# Fitting a minibinder to a peptidoglycan-binding protein

A lone aspartate stands out among the leucines and alanines of a helical patch on the target, a peptidoglycan-binding protein from an Alphaproteobacteria bacterium. Every structure and binding outcome here is computed, not measured.

Target sequence: MRTDWDKAIEFVLKMEGEYTLDPDDPGGETMYGISKKAYPSINIKSLTIDEAKAIYLRDYWIPCNCDDLPTAFAVCVFDTAVNMGTGKAKRMLQMALDVEVDGIIGSETLSAASRAGRSRVRKYLALRLAEYARIMATNINLLKYSLNWSYRVLHLMDTVN

Starting binder: MTPQQIALADMLRIFLKYIKDRDDDEFNKEVLKVFRDAFKELGGKEFLRKLGLTEEEIDLFGW

Predicted structure:
């Protein structure tokens, strides 16, 4: 049983909710946060929660090496990968840890993560919020998500504190 | 102000309230530095004034 995975996937599913189809959302219909745009061959309406979890494990958790991270970082990196992509999530971890930022979660990054205190986890989340500020300053179409993005970061801070 | 500016200001106010409520000076200092660095790229304090933040709110970033 992967206790860190259970905590992280529970958070993501809570934030993503169930089926939605927002005509203004360029991702199209979604179920459990899985979008038709990202997965055009999937029947979104019939996607089960177990199928969604399998996708999240395969395409987000494993590529971010989350099994090897301390719980707080695993949850933060996983959720950030779901929201912003695995590349940004991994580089943001390296920035928070003050190690080389190359997007490769290797022994140097893992060792730094294992030694890091709560201030480094909070720095990770600050970097994420600052990136949202940067994105919103340049992209007017993201206005309707602004409070949801803030809310999600705050909930993540509480979850991993 | 544009709707984008209002939304961004609201996001920053929520975040400032969150870090203030934690009363953790070392954490707050490092987090606020991240925001200051990002805002320097966007115009610094003047960027925040354009968002409608008060001078008191802007000073909370610790310039």
């Amino acid at each position: 049983m992967r206790t860190d995975w259970d905590k992280a996937i529970e958070f993501v599913l809570k934030m993503e909710g169930e089926y939605t189809l927002d005509p203004d959302d360029p991702g199209g219909e979604t179920m459990y946060g899985i979008s038709k745009k990202a997965y055009p061959s999937i029947n979104i309406k019939s996607l089960t929660i177990d199928e969604a979890k399998a996708i999240y494990l395969r395409d987000y958790w494993i590529p971010c090496n989350c099994d090897d991270l301390p719980t707080a970082f695993a949850v933060c990196v996983f959720d950030t990968a779901v929201n912003m992509g695995t590349g940004k999530a991994k580089r943001m971890l390296q920035m928070a840890l003050d190690v080389e930022v190359d997007g490769i979660i290797g022994s140097e990054t893992l060792s730094a993560a294992s030694r890091a205190g709560r201030s480094r986890v909070r720095k990770y989340l600050a970097l994420r919020l600052a990136e949202y500020a940067r994105i919103m300053a340049t992209n007017i179409n993201l206005l309707k998500y602004s409070l949801n993005w803030s809310y999600r970061v705050l909930h993540l801070m509480d979850t991993v504190n | 102000m544009t709707p984008q500016q209002i939304a961004l200001a609201d996001m920053l106010r929520i975040f400032l309230k969150y870090i203030k409520d934690r009363d953790d000076d070392e954490f707050n200092k490092e987090v606020l530095k991240v925001f200051r660095d990002a805002f320097k790229e966007l115009g610094g304090k003047e960027f925040l004034r354009k968002l409608g933040l008060t001078e008191e709110e802007i000073d909370l970033f610790g310039w």

Each step mutates the 63-residue binder and is compared with the running best, initially the starting design.

## Step 1: F15K and R22D

Both positions lie in binder helix 1, and the starting design has no reliable placement from which to read contacts. How does the pair change affinity for the target?

Prediction: It probably lowers it. Lysine replaces a hydrophobic ring and aspartate reverses a charge, but the variant also lacks a dependable pose, so the cause is unclear.

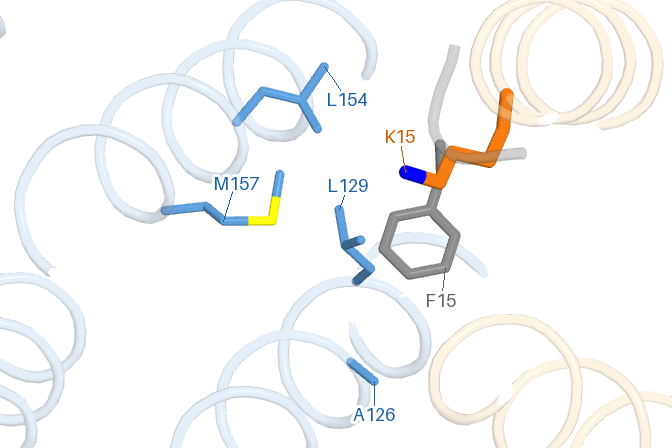
F15K near target A126, L129, L154 and M157, with the old side chain gray, the new one orange and target residues blue. The close-ups each come from a single predicted structure, whose polar contacts are dashed; a bond that most other predictions lack is treated as absent in the text.

## Step 2: F35Y and F47A

These phenylalanines, in binder helices 2 and 3, have no established partners. How would you describe the impact on binding?

Prediction: Negative, most likely. Placement stays uncertain. Losing the ring at 47 might loosen the binder's own core.

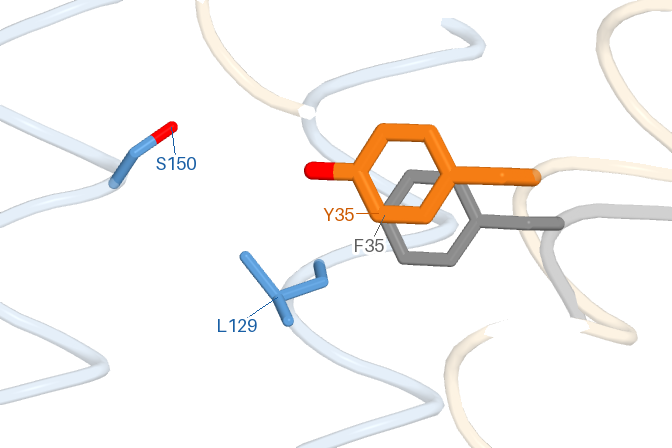
F35Y near target L129 and S150, with the old binder overlaid on the new pose.

## Step 3: Q4L and L42A

Neither Q4 in helix 1 nor L42 in helix 2 has known target contacts. Do these mutations impair binding?

Prediction: Yes, binding is expected to suffer. One position gains a leucine and the other loses one, but no trustworthy interface emerges to explain the result.

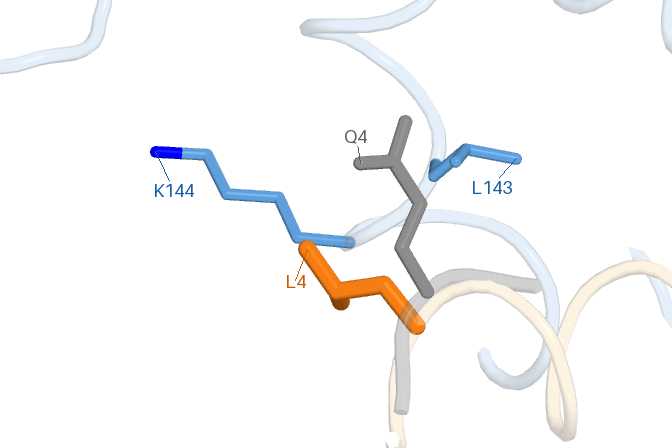
Q4L near target L143 and K144, with the old binder overlaid on the new pose.

## Step 4: Q4G and A7G

Both residues sit early in helix 1, their partners unknown. Is it true that two glycines would leave binding unaffected?

Prediction: Yes, modelled binding is essentially unaffected. Glycine tends to weaken helices, though a still unplaced binder may have little to lose. The starting design remains the running best.

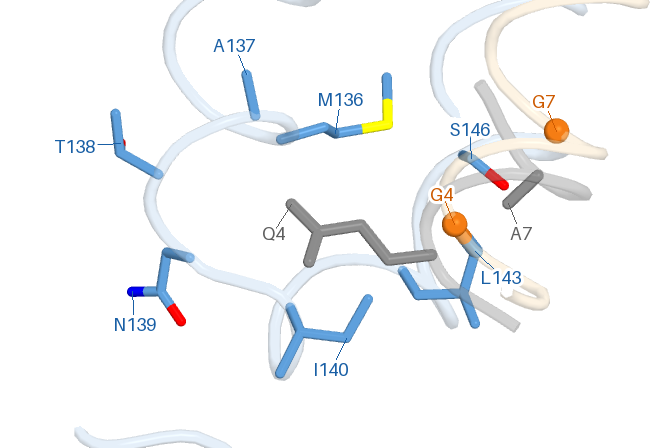
Q4G and A7G near target M136, A137, I140, L143 and S146.

## Step 5: F15Y and Y18W

These helix 1 aromatics have no assignable contacts. How does enlarging both change affinity?

Prediction: It probably lowers it. The bigger rings bring no settled pose, leaving the reason open.

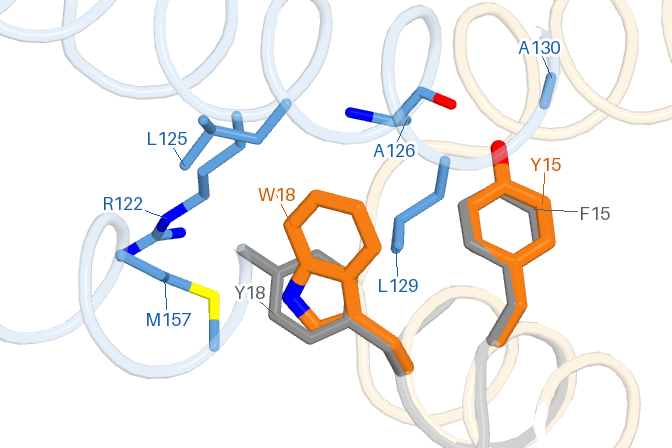
F15Y and Y18W near target R122, L125, A126 and L129, with the old binder overlaid on the new pose.

## Step 6: R22Q and E30Q

R22 in helix 1 and E30 in helix 2 are charged, with no defined target partners. How would you describe the impact of neutralizing them?

Prediction: Negative for binding, most likely. Glutamine cannot form salt bridges, which may matter, but the docking is too uncertain to tell.

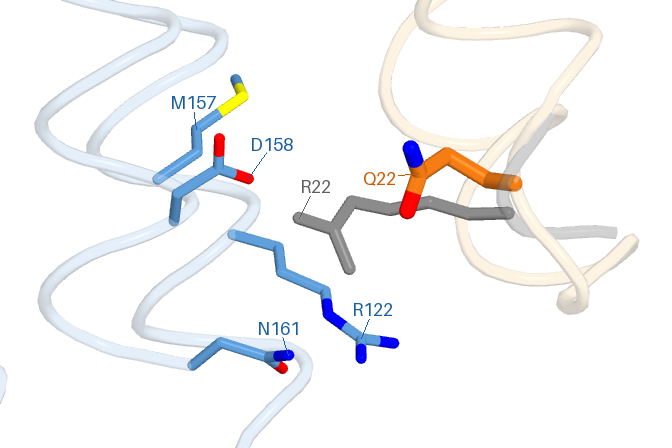
R22Q near target R122, M157, D158 and N161.

## Step 7: M11Q, I14L, F15V and N28Y

Three positions lie in helix 1 and the last in helix 2, all without established contacts. Does this set impair binding?

Prediction: No, it greatly improves modelled binding and becomes the running best. Binder Q11 hydrogen-bonds to target S146 and the L143 backbone. Binder L14 rests on target L147 and binder V15 on target S150, while Y28 finds no lasting partner. A polar anchor beside compact hydrophobic residues may seat helix 1, though no mutation can be credited alone.

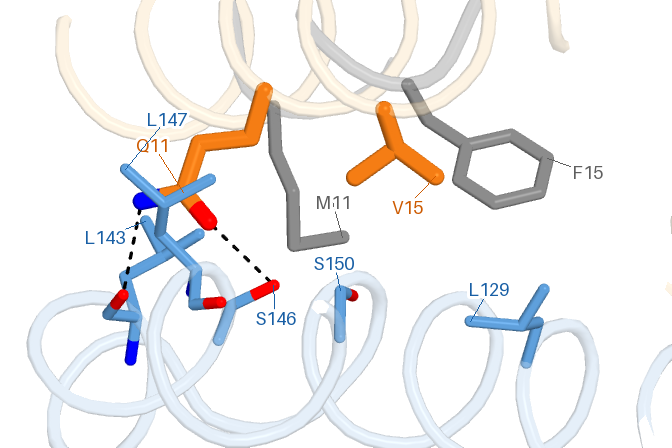
M11Q and F15V near target L129, L143, S146, L147 and S150, with the old binder overlaid on the new pose.

## Step 8: I19A and A38E

Binder I19 in helix 1 grazes target L129 and L154, and binder A38 in helix 2 brushes target A130 and R134. Is it true that these mutations would leave binding unaffected?

Prediction: No, computed binding rises, and both are kept. A19 has no steady contact, and E38 still only brushes the same pair. Binder Q11 trades target S146 for hydrogen bonds to S150 and the L129 backbone. Glutamate may suit positively charged R134, although no salt bridge appears.

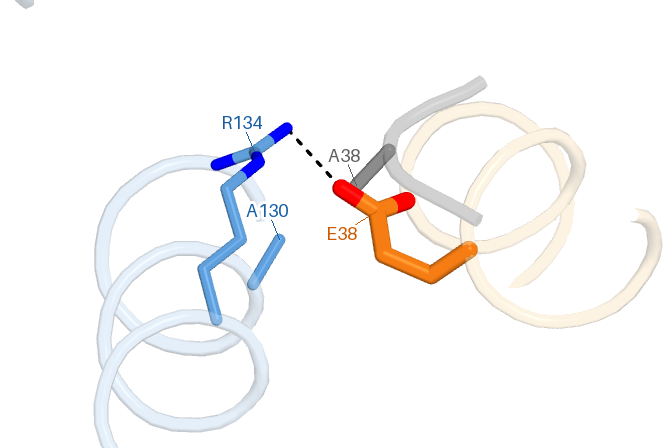
A38E beside target A130 and R134.

## Step 9: V31I and V34S

In binder helix 2, V31 skims target A126, while V34 lies against A126 and L127. How does this pair change affinity?

Prediction: It probably raises it, giving a new running best. Binder I31 reaches target L129, and S34 retains the valine's partners. Binder Q4 gains hydrogen bonds to the backbone of target M136 and A137. A longer side chain at 31 and a smaller one at 34 may let the helix sit more snugly.

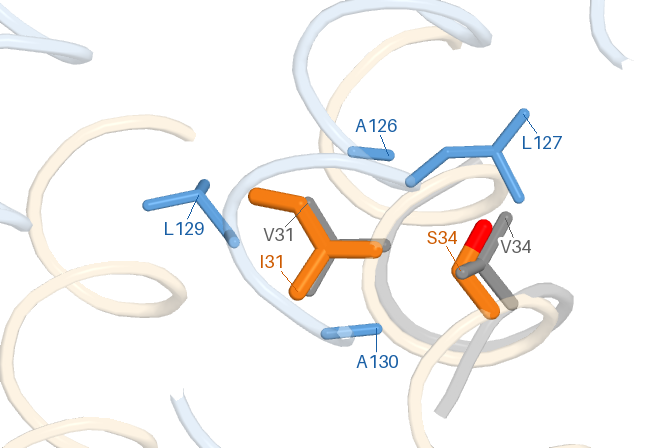
V31I and V34S beside target A126, L127, L129 and A130.

## Step 10: E26R, I31T, F35K and E38N

Along binder helix 2, E26 grazes target S119 and R122, I31 meets L129, and F35 covers L129, A130 and A133. Binder E38 touches target A130 and R134, close to the like-charged E131. How would you describe the impact on binding?

Prediction: Strongly negative, most likely. The binder loses its defined pose. Threonine and lysine plausibly suit the nonpolar patch poorly, and arginine may repel target R122, but the effects cannot be separated.

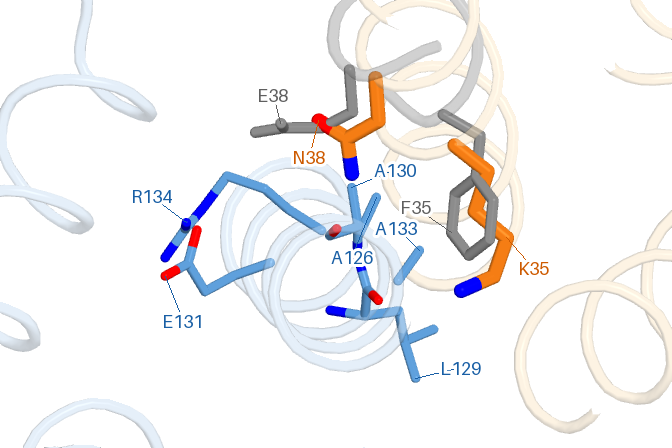
F35K and E38N near target L129, A130, E131, A133 and R134, with the variant overlaid on the earlier pose.

## Step 11: L8M and F27Y

Binder L8 in helix 1 contacts target A133, M136 and A137. Binder F27 in helix 2 nestles among target R122, L125, A126 and M157. Do these mutations impair binding?

Prediction: Yes, modelled binding is severely impaired, and no reliable pose survives. Tyrosine's hydroxyl may be hard to bury in this largely nonpolar pocket, though M8 could also contribute.

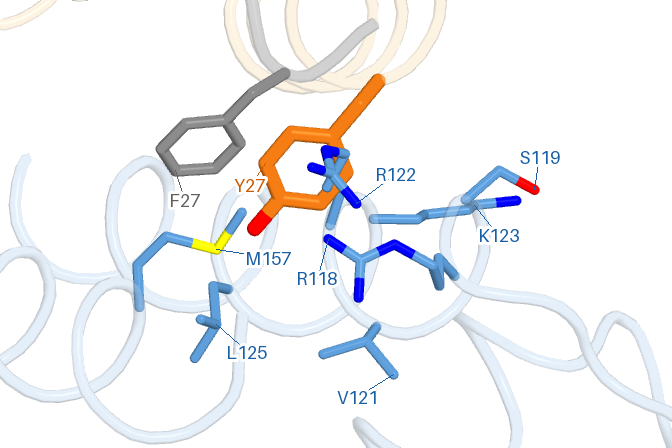
F27Y near target V121, R122, L125 and M157, with the variant overlaid on the earlier pose.

## Step 12: A9G and R13N

Neither helix 1 residue holds a steady contact with the target. Is it true that these mutations would leave binding unaffected?

Prediction: No, computed binding rises, and both carry forward. The new residues also stay clear of the target. Binder A7 gains packing on target L143 and a backbone hydrogen bond to S146, while binder Q4 loses its hydrogen bonds. Any benefit seems indirect.

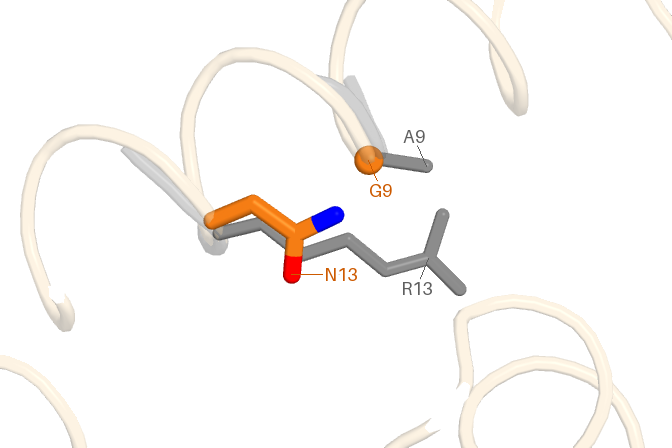
A9G and R13N, with no target residue near enough to draw.

## Step 13: F27I and F35P

Binder F27 touches target R122, L125, A126, L154 and M157, and binder F35 covers target L129 and A130. How does replacing both rings change affinity?

Prediction: It probably lowers it sharply. I27 keeps only R122 and M157, and P35 merely skims L127 and A130. Isoleucine likely underfills the pocket, while proline may distort helix 2.

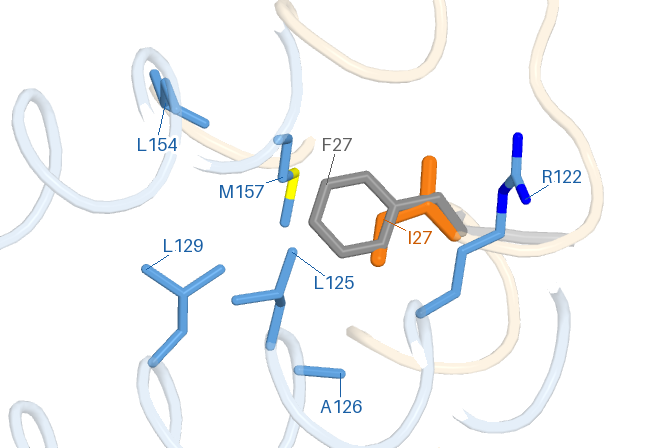
F27I among target R122, L125, A126, L129, L154 and M157.

## Step 14: Y18F and F27W

Binder Y18 lies against target L154, M157 and D158, hydrogen-bonding to the aspartate. F27 occupies the same pocket as before. How would you describe the impact on binding?

Prediction: Negative, most likely. F18 keeps the packing but lacks the hydroxyl that bonds to D158. W27 picks up target L129 and loses L154 and M157, suggesting that the larger ring sits differently. Either change could be responsible.

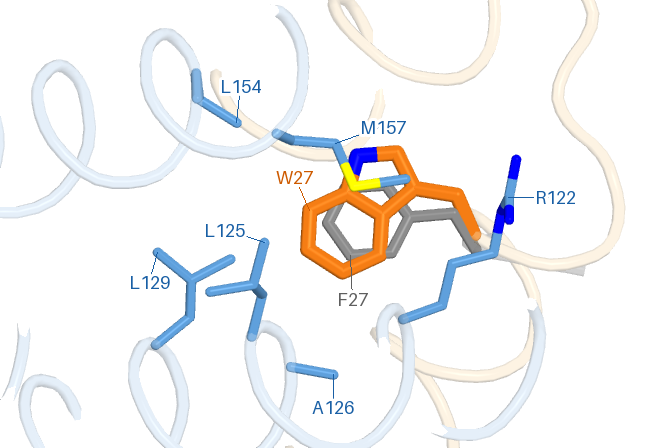
F27W among target R122, L125, A126, L129, L154 and M157.

## Step 15: L8K and Q11M

Binder L8 contacts target A133 and M136, while binder Q11 hydrogen-bonds to target S150 and the L129 backbone. Do these mutations impair binding?

Prediction: No, modelled binding is left about intact, and the running best stands. K8 keeps the leucine's partners and adds a hydrogen bond to the A133 backbone. M11 exchanges glutamine's hydrogen bonds for packing on target M136 and S146. Gains and losses may cancel.

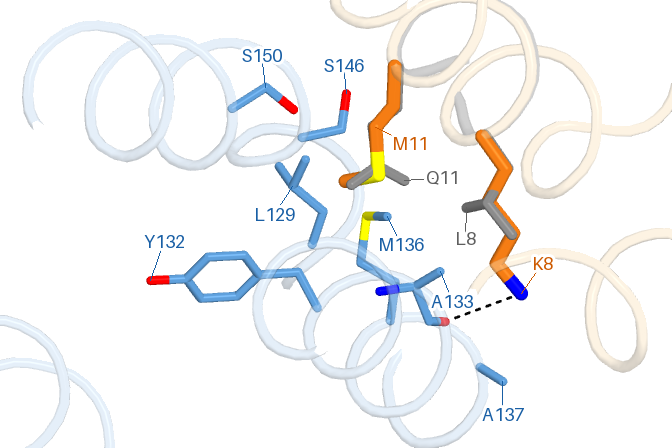
L8K and Q11M near target L129, A133, M136, S146 and S150.

## Step 16: L32V and L42M

Neither leucine in binder helix 2 touches the target consistently. Is it true that these mutations would leave binding unaffected?

Prediction: No, computed binding rises, and both are kept. V32 stays off the interface, but M42 reaches target A137, and binder Q11 adds packing on target M136. Flexible methionine may extend the hydrophobic contact surface.

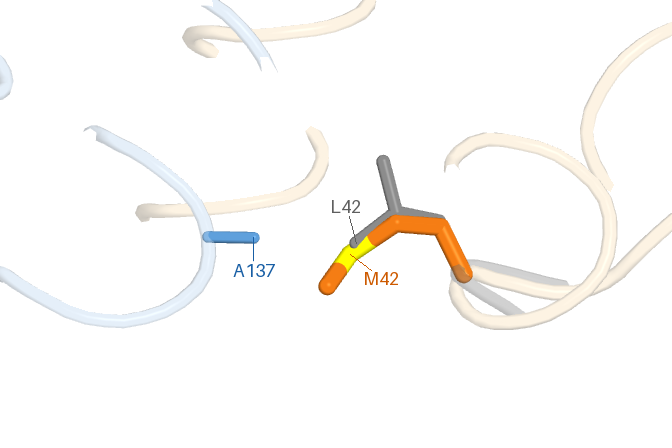
L42M beside target A137.

## What this target wants

The step 16 design is the overall best, predicted to bind far better than the start.

Final binder: MTPQQIALGDQLNLVLKYAKDRDDDEFYKEIVKSFRDEFKEMGGKEFLRKLGLTEEEIDLFGW

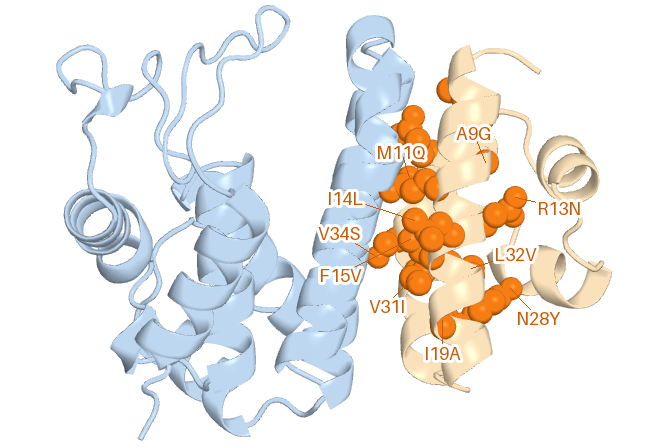
The final complex, with the target pale blue, the binder pale orange and side chains that differ from the start as orange spheres.

The predictions favor two binder helices covering the target's hydrophobic patch. On helix 1, aliphatic L14 and V15 meet target L154 and, respectively, L147 and L129. Glutamine at 11 hydrogen-bonds to target S150 and the L129 backbone, although methionine is tolerated when paired with lysine at 8.

On helix 2, phenylalanine is favored at 27, among target L125, A126, L154 and M157, and at 35, over L129 and A130. Small S34 lies on target A126 and L127, while E38 and M42 reach A137.

At the edge, target D158 takes a hydrogen bond from binder Y18 and a salt bridge from binder R22, and target R122 pairs with binder D24.

The models argue against replacing F27 or F35, removing Y18's hydroxyl, or losing R22's positive charge, though each such change is tested only alongside other mutations.